Engineer: The target is the bacterial flagellar protein FliJ: MYKFSLESLLDHRKHLEENLDKELGRIKRALNIEVRRLERLTKNKKKCQQNLQKNQGDGRKINEIILCFNYLHKLSIDIDKQKKCLKNVEKEYEIKRSELIEAMKKRKTLDRLKEKEKKAFNYSEMKVEQEMMNEVAANQFNRKTS

The starting design is a 78-residue minibinder: MSVSELSKKIYDVFQDAEELAEKIEDLEYKIEELGPDDNSPEYKELKEELKKLKKKLKKAMKRYLELQDELEEMKEKE

Folding the sequences together gives this model.
């Protein structure tokens, strides 16, 4: 029966790869949330800009116009902050993605070694069985003189 | 013009607009306390000043929006 000498190391590398994959998934979901938040802020800014342009015309209370203007300024600041936040999460995603790729390479190296050793073992077993069958056939041929 | 210089300009224009808004609110309160009186020279003077300040505020808010558009265009190219 074939047993891989580095099976414990392979299991460890599989476990590390799985944990990195799960963490990458969490970061991807966080990234999607931050992207949607930026989209909402941008949409609200466009609405506020349109409302401010419309309300500059006449007849409106000045405090309502100023509230809209202050909100527009706050949205502009929040969008800049959100863009910086998104950039940082994108960096984290890229770093974790690179770590996963390296873990996958290391696990695949052991997978290949395991397959190579398994084939060598199976070939060795096949060769032994073939030689036993050749000896049996040779012995039977020598005895059969009838 | 750099992104840093444009950002400072935007902040300055926003501060100017806030100052104008405060002056306008103070002036509107003064006019309300005085009550409508088209024959009063003081009432007429305050109404003319209010009109000038509202025009300045409108101009500052327009300038703010223009500078914000310029900043967005600059950041997209970089």
């Amino acid at each position: 029966m074939y047993k891989f000498s580095l099976e414990s190391l392979l299991d460890h590398r599989k476990h590390l790869e799985e944990n990195l994959d799960k963490e990458l998934g969490r970061i991807k979901r966080a990234l999607n949330i931050e992207v949607r938040r930026l989209e909402r802020l941008t949409k609200n800014k466009k609405k506020c800009q349109q409302n401010l342009q419309k309300n500059q015309g006449d007849g409106r209370k000045i405090n309502e116009i100023i509230l809209c203007f202050n909100y527009l300024h706050k949205l502009s600041i929040d969008i800049d902050k959100q863009k910086k936040c998104l950039k940082n999460v994108e960096k984290e995603y890229e770093i974790k993605r690179s770590e996963l790729i390296e873990a996958m390479k290391k696990r695949k190296t052991l997978d290949r070694l395991k397959e190579k050793e398994k084939k060598a073992f199976n070939y060795s077993e096949m060769k032994v069985e073939q030689e036993m069958m050749n000896e049996v056939a040779a012995n039977q041929f020598n005895r059969k003189t009838s | 013009m750099s992104v840093s210089e444009l950002s400072k300009k935007i902040y300055d224009v926003f501060q100017d607009a806030e100052e104008l808004a405060e002056k306008i609110e103070d002036l509107e309160y003064k006019i309300e306390e005085l009550g409508p009186d088209d024959n009063s020279p003081e009432y007429k003077e305050l109404k003319e000043e209010l009109k000038k300040l509202k025009k300045k505020l409108k101009k500052a808010m327009k300038r703010y929006l223009e500078l914000q558009d310029e900043l967005e265009e600059m950041k997209e190219k970089e």

How does it sit?

Analyst: The structures and outcomes here are all computed, so real binding may differ. Two binder helices lie against a mostly helical site. From helix 1, F14, A17, A21 and I24 cover the target's H73, F69, I66 and I62. From helix 2, L57, M61 and Y64 extend that largely nonpolar contact, and L65 rests on the target's Q49 and Q53. Further along, binder E72 and K75 form salt bridges with target K45 and D80.

Engineer: Is the interaction likely to be reinforced by the first step, Q68E/K75R?

Analyst: No, it is likely left about as it is. On helix 2, Q68 only grazes the target's K45 and S76, whereas E68 makes a salt bridge to K45 and a hydrogen bond to S76. However, binder E72 loses its own bridge to K45, and R75, while still paired with target D80, sits near the positive K83. Gains and losses may cancel. The starting design remains the current lead.

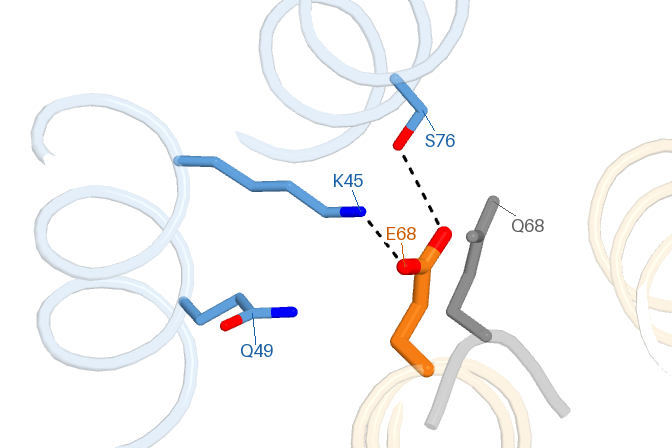
Q68E beside target K45, Q49 and S76, with the old side chain gray, the new one orange and target residues blue. Dashes in these pictures mark polar contacts in a single prediction; the description keeps to bonds found in a majority of the models.

Engineer: Does the L65I variant show enhanced affinity?

Analyst: Yes, predicted affinity is greatly enhanced. Leucine at this helix 2 position lies against the target's polar Q49 and Q53, while isoleucine packs against its L72. Branching closer to the backbone may seat the side chain better on that nonpolar surface. L65I becomes the current lead.

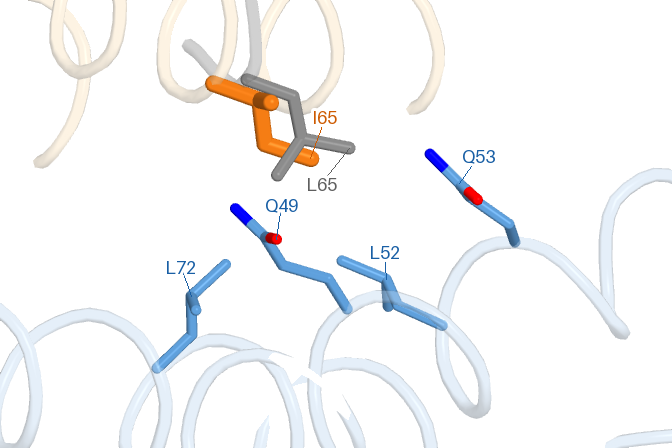
L65I with target Q49, L52, Q53 and L72.

Engineer: Would you expect E18Y/L57F to help the binder engage?

Analyst: No, it should hinder engagement. Both original residues make only glancing contact. Y18 on helix 1 now leans on the target's N70, and F57 on helix 2 reaches its I62, I65 and F69. The added contacts don't explain the decline, and neither swap can be singled out. Both are dropped.

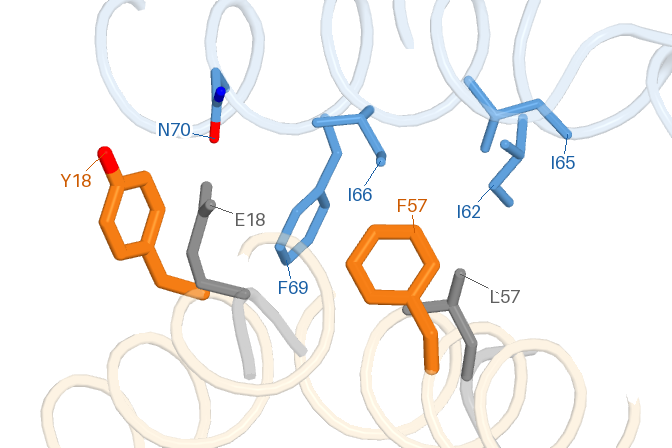
L57F and E18Y with target I62, I65, I66, F69 and N70.

Engineer: How would you characterise the impact of I65L/K75E on the bound state?

Analyst: It is predicted to be destabilised. The restored leucine still touches target L72 and returns to Q49. E75 replaces a salt bridge to target D80 with one to K83, leaving its negative charge close to D80. Binder Q68 gains hydrogen bonds to target K45 and S76, apparently too little to compensate. Undoing the isoleucine probably costs something, and the repulsion may too. The current lead stands.

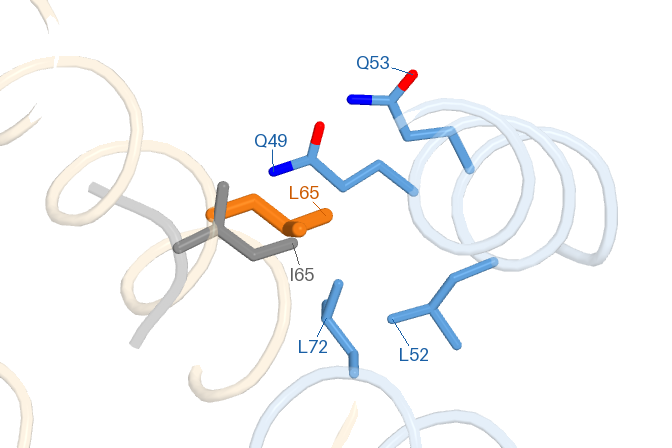
I65L with target Q49, L52, Q53 and L72.

Engineer: Does E18N/L57D/Q68E/E72Q gain or lose affinity?

Analyst: It is predicted to lose a great deal, and no reliable bound arrangement emerges, so the new contacts are unknown. L57D puts a charge near the target's nonpolar I62, and E72Q removes the charge that pairs with its K45 and K83. Either could hurt, but the swaps at 18 and 68 come with them, so the cause stays open. None is kept.

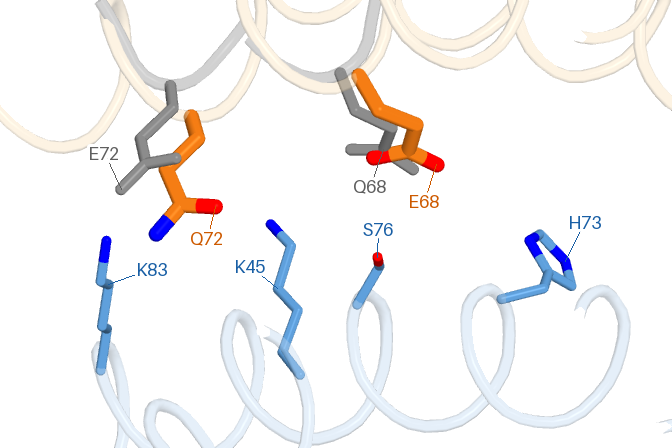
E72Q and Q68E laid onto the earlier design's pose, with target K45, H73, S76 and K83.

Engineer: Does F14Y/L57I compromise binding?

Analyst: No, it roughly matches the current lead in the predictions. Y14 keeps the ring against the target's F69 and H73, and hydrogen-bonds to N70, where F14 simply packs. I57 settles on target I66, whereas L57 skims I62. Nearby, binder K54 and M61 pick up target I62 and I66, while I24 loses I62 and M61 loses L52. It looks like a reshuffling without net benefit, and the current lead stays.

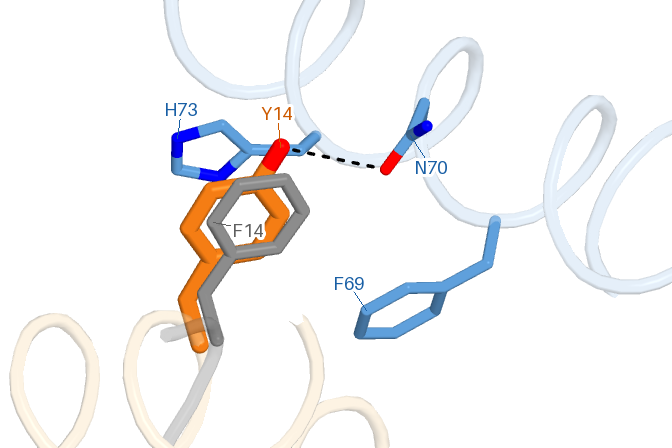
F14Y with target F69, N70 and H73.

Engineer: Is the interaction likely to be reinforced by F14Y/E28F?

Analyst: No, it is likely severely undermined, with no dependable placement on the target. In the current lead, E28 on helix 1 lies against target I62. Since Y14 is tolerated alongside I57, suspicion falls on the bulky F28 or on this particular pairing. The variant is set aside.

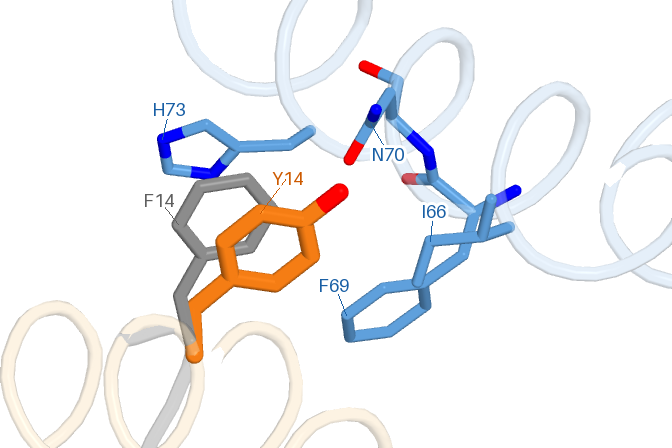
F14Y laid onto the earlier design's pose, with target I66, F69, N70 and H73.

Engineer: Does F14S show enhanced affinity?

Analyst: No, predicted affinity is sharply diminished, and the binder's position becomes uncertain. F14 spreads across the target's F69, N70 and H73, a surface that a small polar serine could hardly cover. As a lone swap, this suggests the interface depends heavily on that side chain. F14 stays.

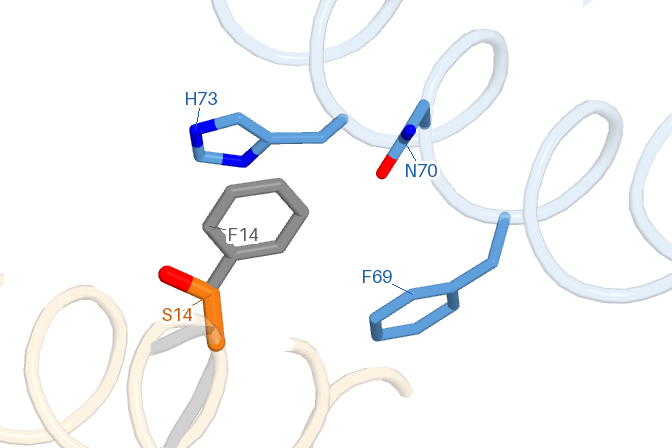
F14S laid onto the earlier design's pose, with target F69, N70 and H73.

Engineer: Would you expect Q68D/E76D to help engagement?

Analyst: Yes, it should help. Where Q68 just brushes target S76, D68 hydrogen-bonds to it and forms a salt bridge with K45. Further along helix 2, E76 has no lasting contact, but the shorter D76 pairs with target K83. Binder D69 also gains a hydrogen bond to target Q49. Short acidic side chains seem well placed for these lysines, though the credit belongs to the pair. This becomes the current lead.

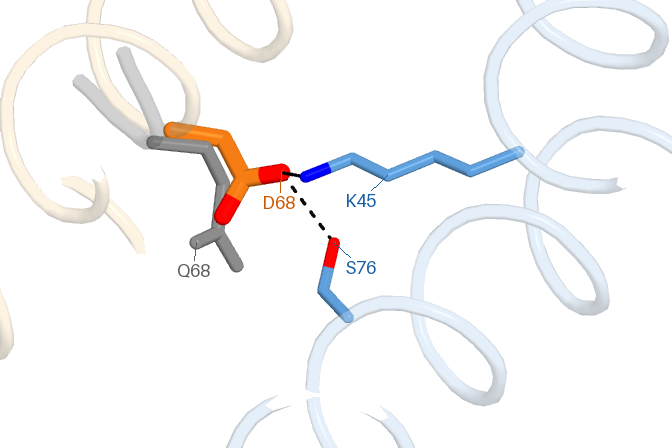
Q68D with target K45 and S76.

Engineer: What is the impact of D69N on the bound state?

Analyst: It is predicted to be essentially unaltered. Asparagine keeps the hydrogen bond that aspartate makes to target Q49, so the charge seems dispensable here. Elsewhere, binder K58 loses its hydrogen bond to target Q56 at no evident cost. The current lead keeps D69.

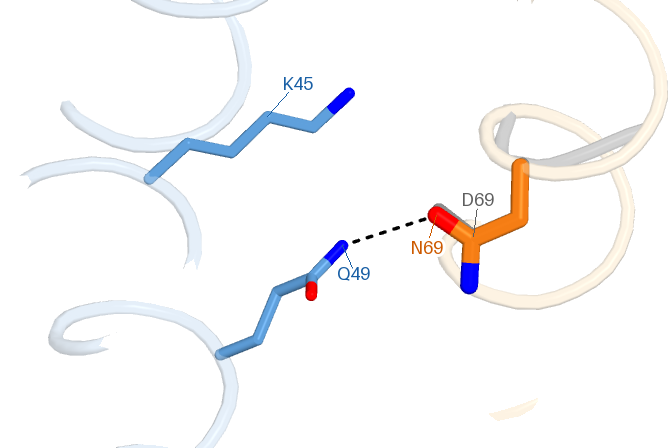
D69N with target K45 and Q49.

Engineer: Does K54I gain or lose affinity?

Analyst: Neither, in the predictions. K54 on helix 2 has no consistent partner, and isoleucine reaches the target's I62. That is a reasonable nonpolar match, but perhaps too peripheral to matter. K54 stays.

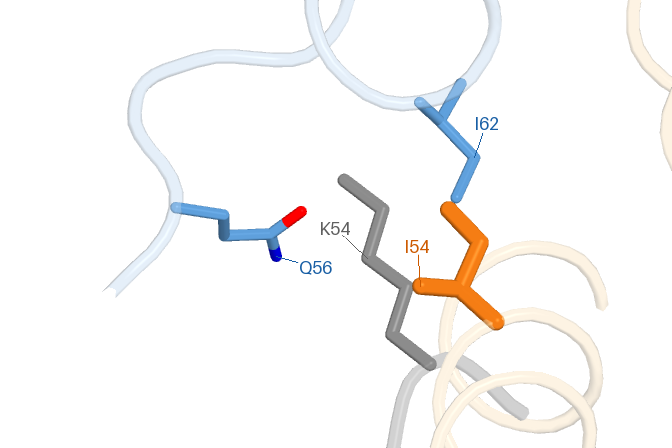
K54I with target Q56 and I62.

Engineer: Does K75R on its own compromise binding?

Analyst: No, predicted binding is about level. Arginine keeps the salt bridge to target D80 and packs against it too, but approaches the target's positive K84. Binder M61 gains contact with target Q56 as K58 loses its hydrogen bond there. Either basic residue appears to serve, and the current lead retains lysine.

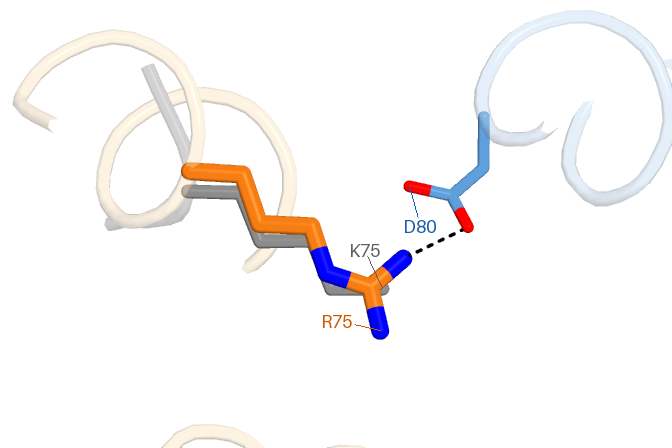
K75R with target D80.

Engineer: Is the interaction likely to be reinforced by E28Q/K62F?

Analyst: No, it is likely much the same. Q28 skims target I62 just as E28 does. On helix 2, K62 has no regular contact, while F62 rests on target Q53. A ring against that polar side chain may bury too little to count. The current lead is unchanged.

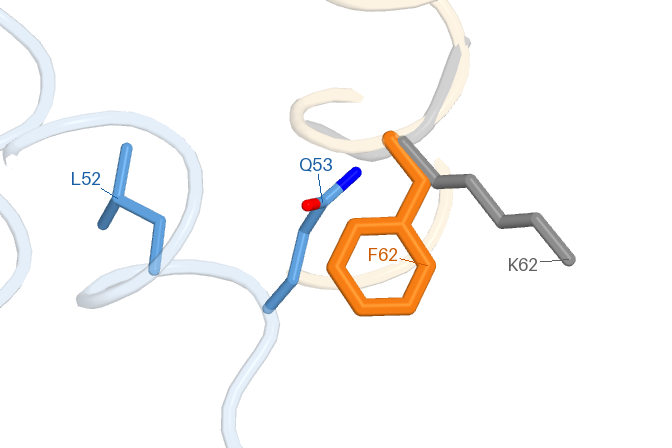
K62F with target L52 and Q53.

Engineer: Does F14Y/M61A show enhanced affinity?

Analyst: No, predicted affinity is greatly diminished, and no convincing complex forms. M61 on helix 2 packs against the target's I65 and F69, so alanine would probably leave a hollow in the middle of the interface. That is the likelier cause, given the earlier tolerance of Y14, but M61A is not isolated. Neither swap is kept.

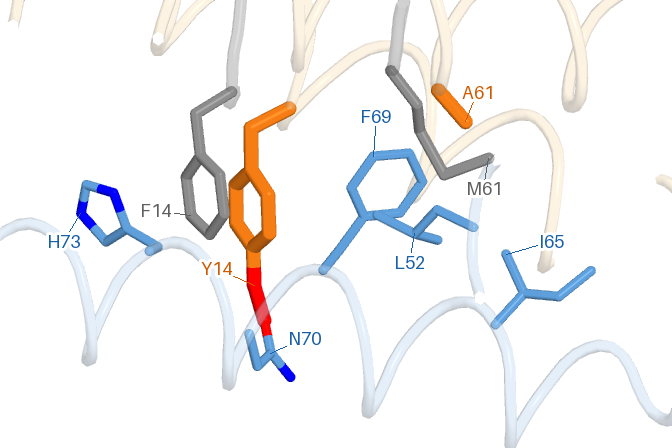
F14Y and M61A laid onto the earlier design's pose, with target L52, I65, F69, N70 and H73.

Engineer: Would you expect E28V to help engagement?

Analyst: No, it should hinder it. Valine gives up the light touch that E28 has on target I62, and binder K58 loses its hydrogen bond to target Q56. That bond also disappears in neutral variants, so the contacts explain little. Valine is less favorable in helices than glutamate or glutamine, which may contribute. The swap is dropped.

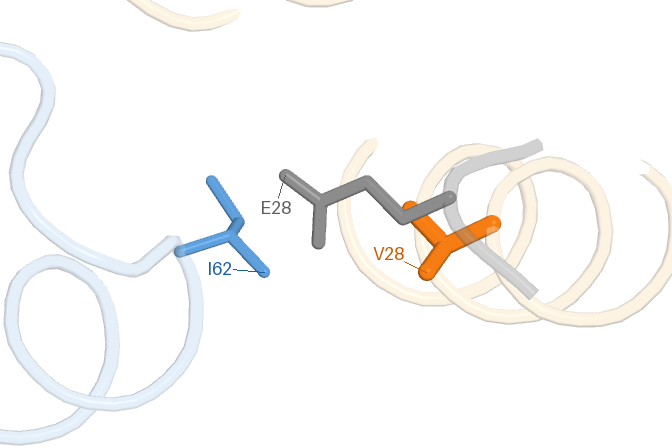
E28V with target I62.

Engineer: How would you characterise the impact of F14L on the bound state?

Analyst: It is predicted to be strongly destabilised, with no trustworthy pose left. Leucine is hydrophobic but lacks the flat ring that F14 lays against the target's F69, N70 and H73. With serine also failing and tyrosine tolerated in one pairing, the position appears to need an aromatic side chain. The current lead holds.

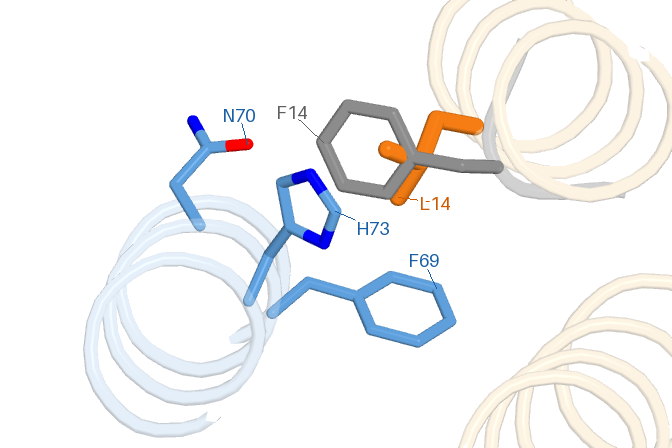
F14L laid onto the earlier design's pose, with target F69, N70 and H73.

Engineer: Does E18Q/E28Q/K58W/K62F gain or lose affinity?

Analyst: It is predicted to gain. K58 offers a hydrogen bond to target Q56, whereas W58 spreads over L52, N55, I62, I65 and the loop residues Q56 and G57. Beside it, F62 covers target L52, Q53 and Q56, which K62 does not steadily reach. Q18 turns a faint contact into a hydrogen bond with target N70, and Q28 grazes I62 and N63. Binder K54 hydrogen-bonds to the backbone of target G59, and K54 and L57 pack on I62 as I24 leaves it.

Since E28Q/K62F alone is neutral, W58 or Q18 probably makes the difference, perhaps with help from F62. All four swaps are kept.

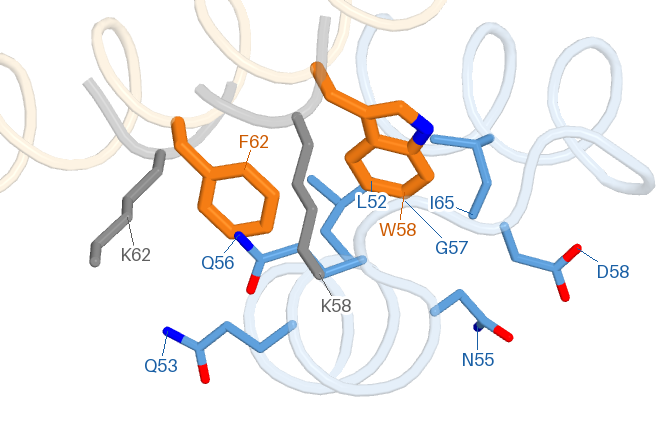
K58W and K62F with target L52, Q53, N55, Q56, G57, D58 and I65.

Engineer: Which design is best overall?

Analyst: That one, which carries E18Q/E28Q/K58W/K62F/L65I/Q68D/E76D. It has a confidently modelled interface and is predicted to bind far better than the start.

Its sequence is: MSVSELSKKIYDVFQDAQELAEKIEDLQYKIEELGPDDNSPEYKELKEELKKLKKKLWKAMFRYIELDDELEEMKDKE

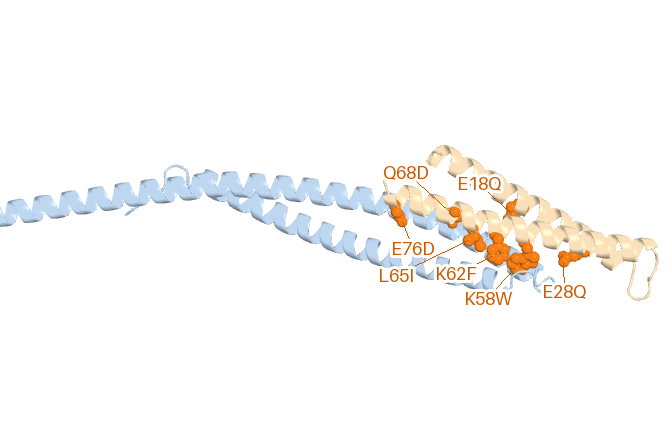
The final complex, with the target pale blue, the binder pale orange and side chains that differ from the start as orange spheres.

Engineer: So what does this target want from a binder?

Analyst: The predictions favor close nonpolar packing flanked by matched charges. An aromatic ring at binder position 14 covers the target's F69 and H73, supported by A17, M61 and Y64. Isoleucine at 65, against target L52 and L72, is the clearest single gain. The best design also has aromatics at 58 and 62, near target L52 and Q56, and a glutamine at 18 bonding to target N70, though their separate contributions are unresolved.

At the charged end, the predictions favor acidic residues at binder 68, 72 and 76 facing target K45 and K83, with lysine or arginine at 75 facing D80. Binder 54 and 69 accept the alternatives tried.

They argue against serine or leucine at 14, leucine at 65 and valine at 28. Alanine at 61, phenylalanine at 28, aspartate or phenylalanine at 57, tyrosine at 18 and glutamate at 75 are also suspect, although each appears only alongside other swaps. Added contacts alone are a poor guide, since several variants make them without any predicted benefit.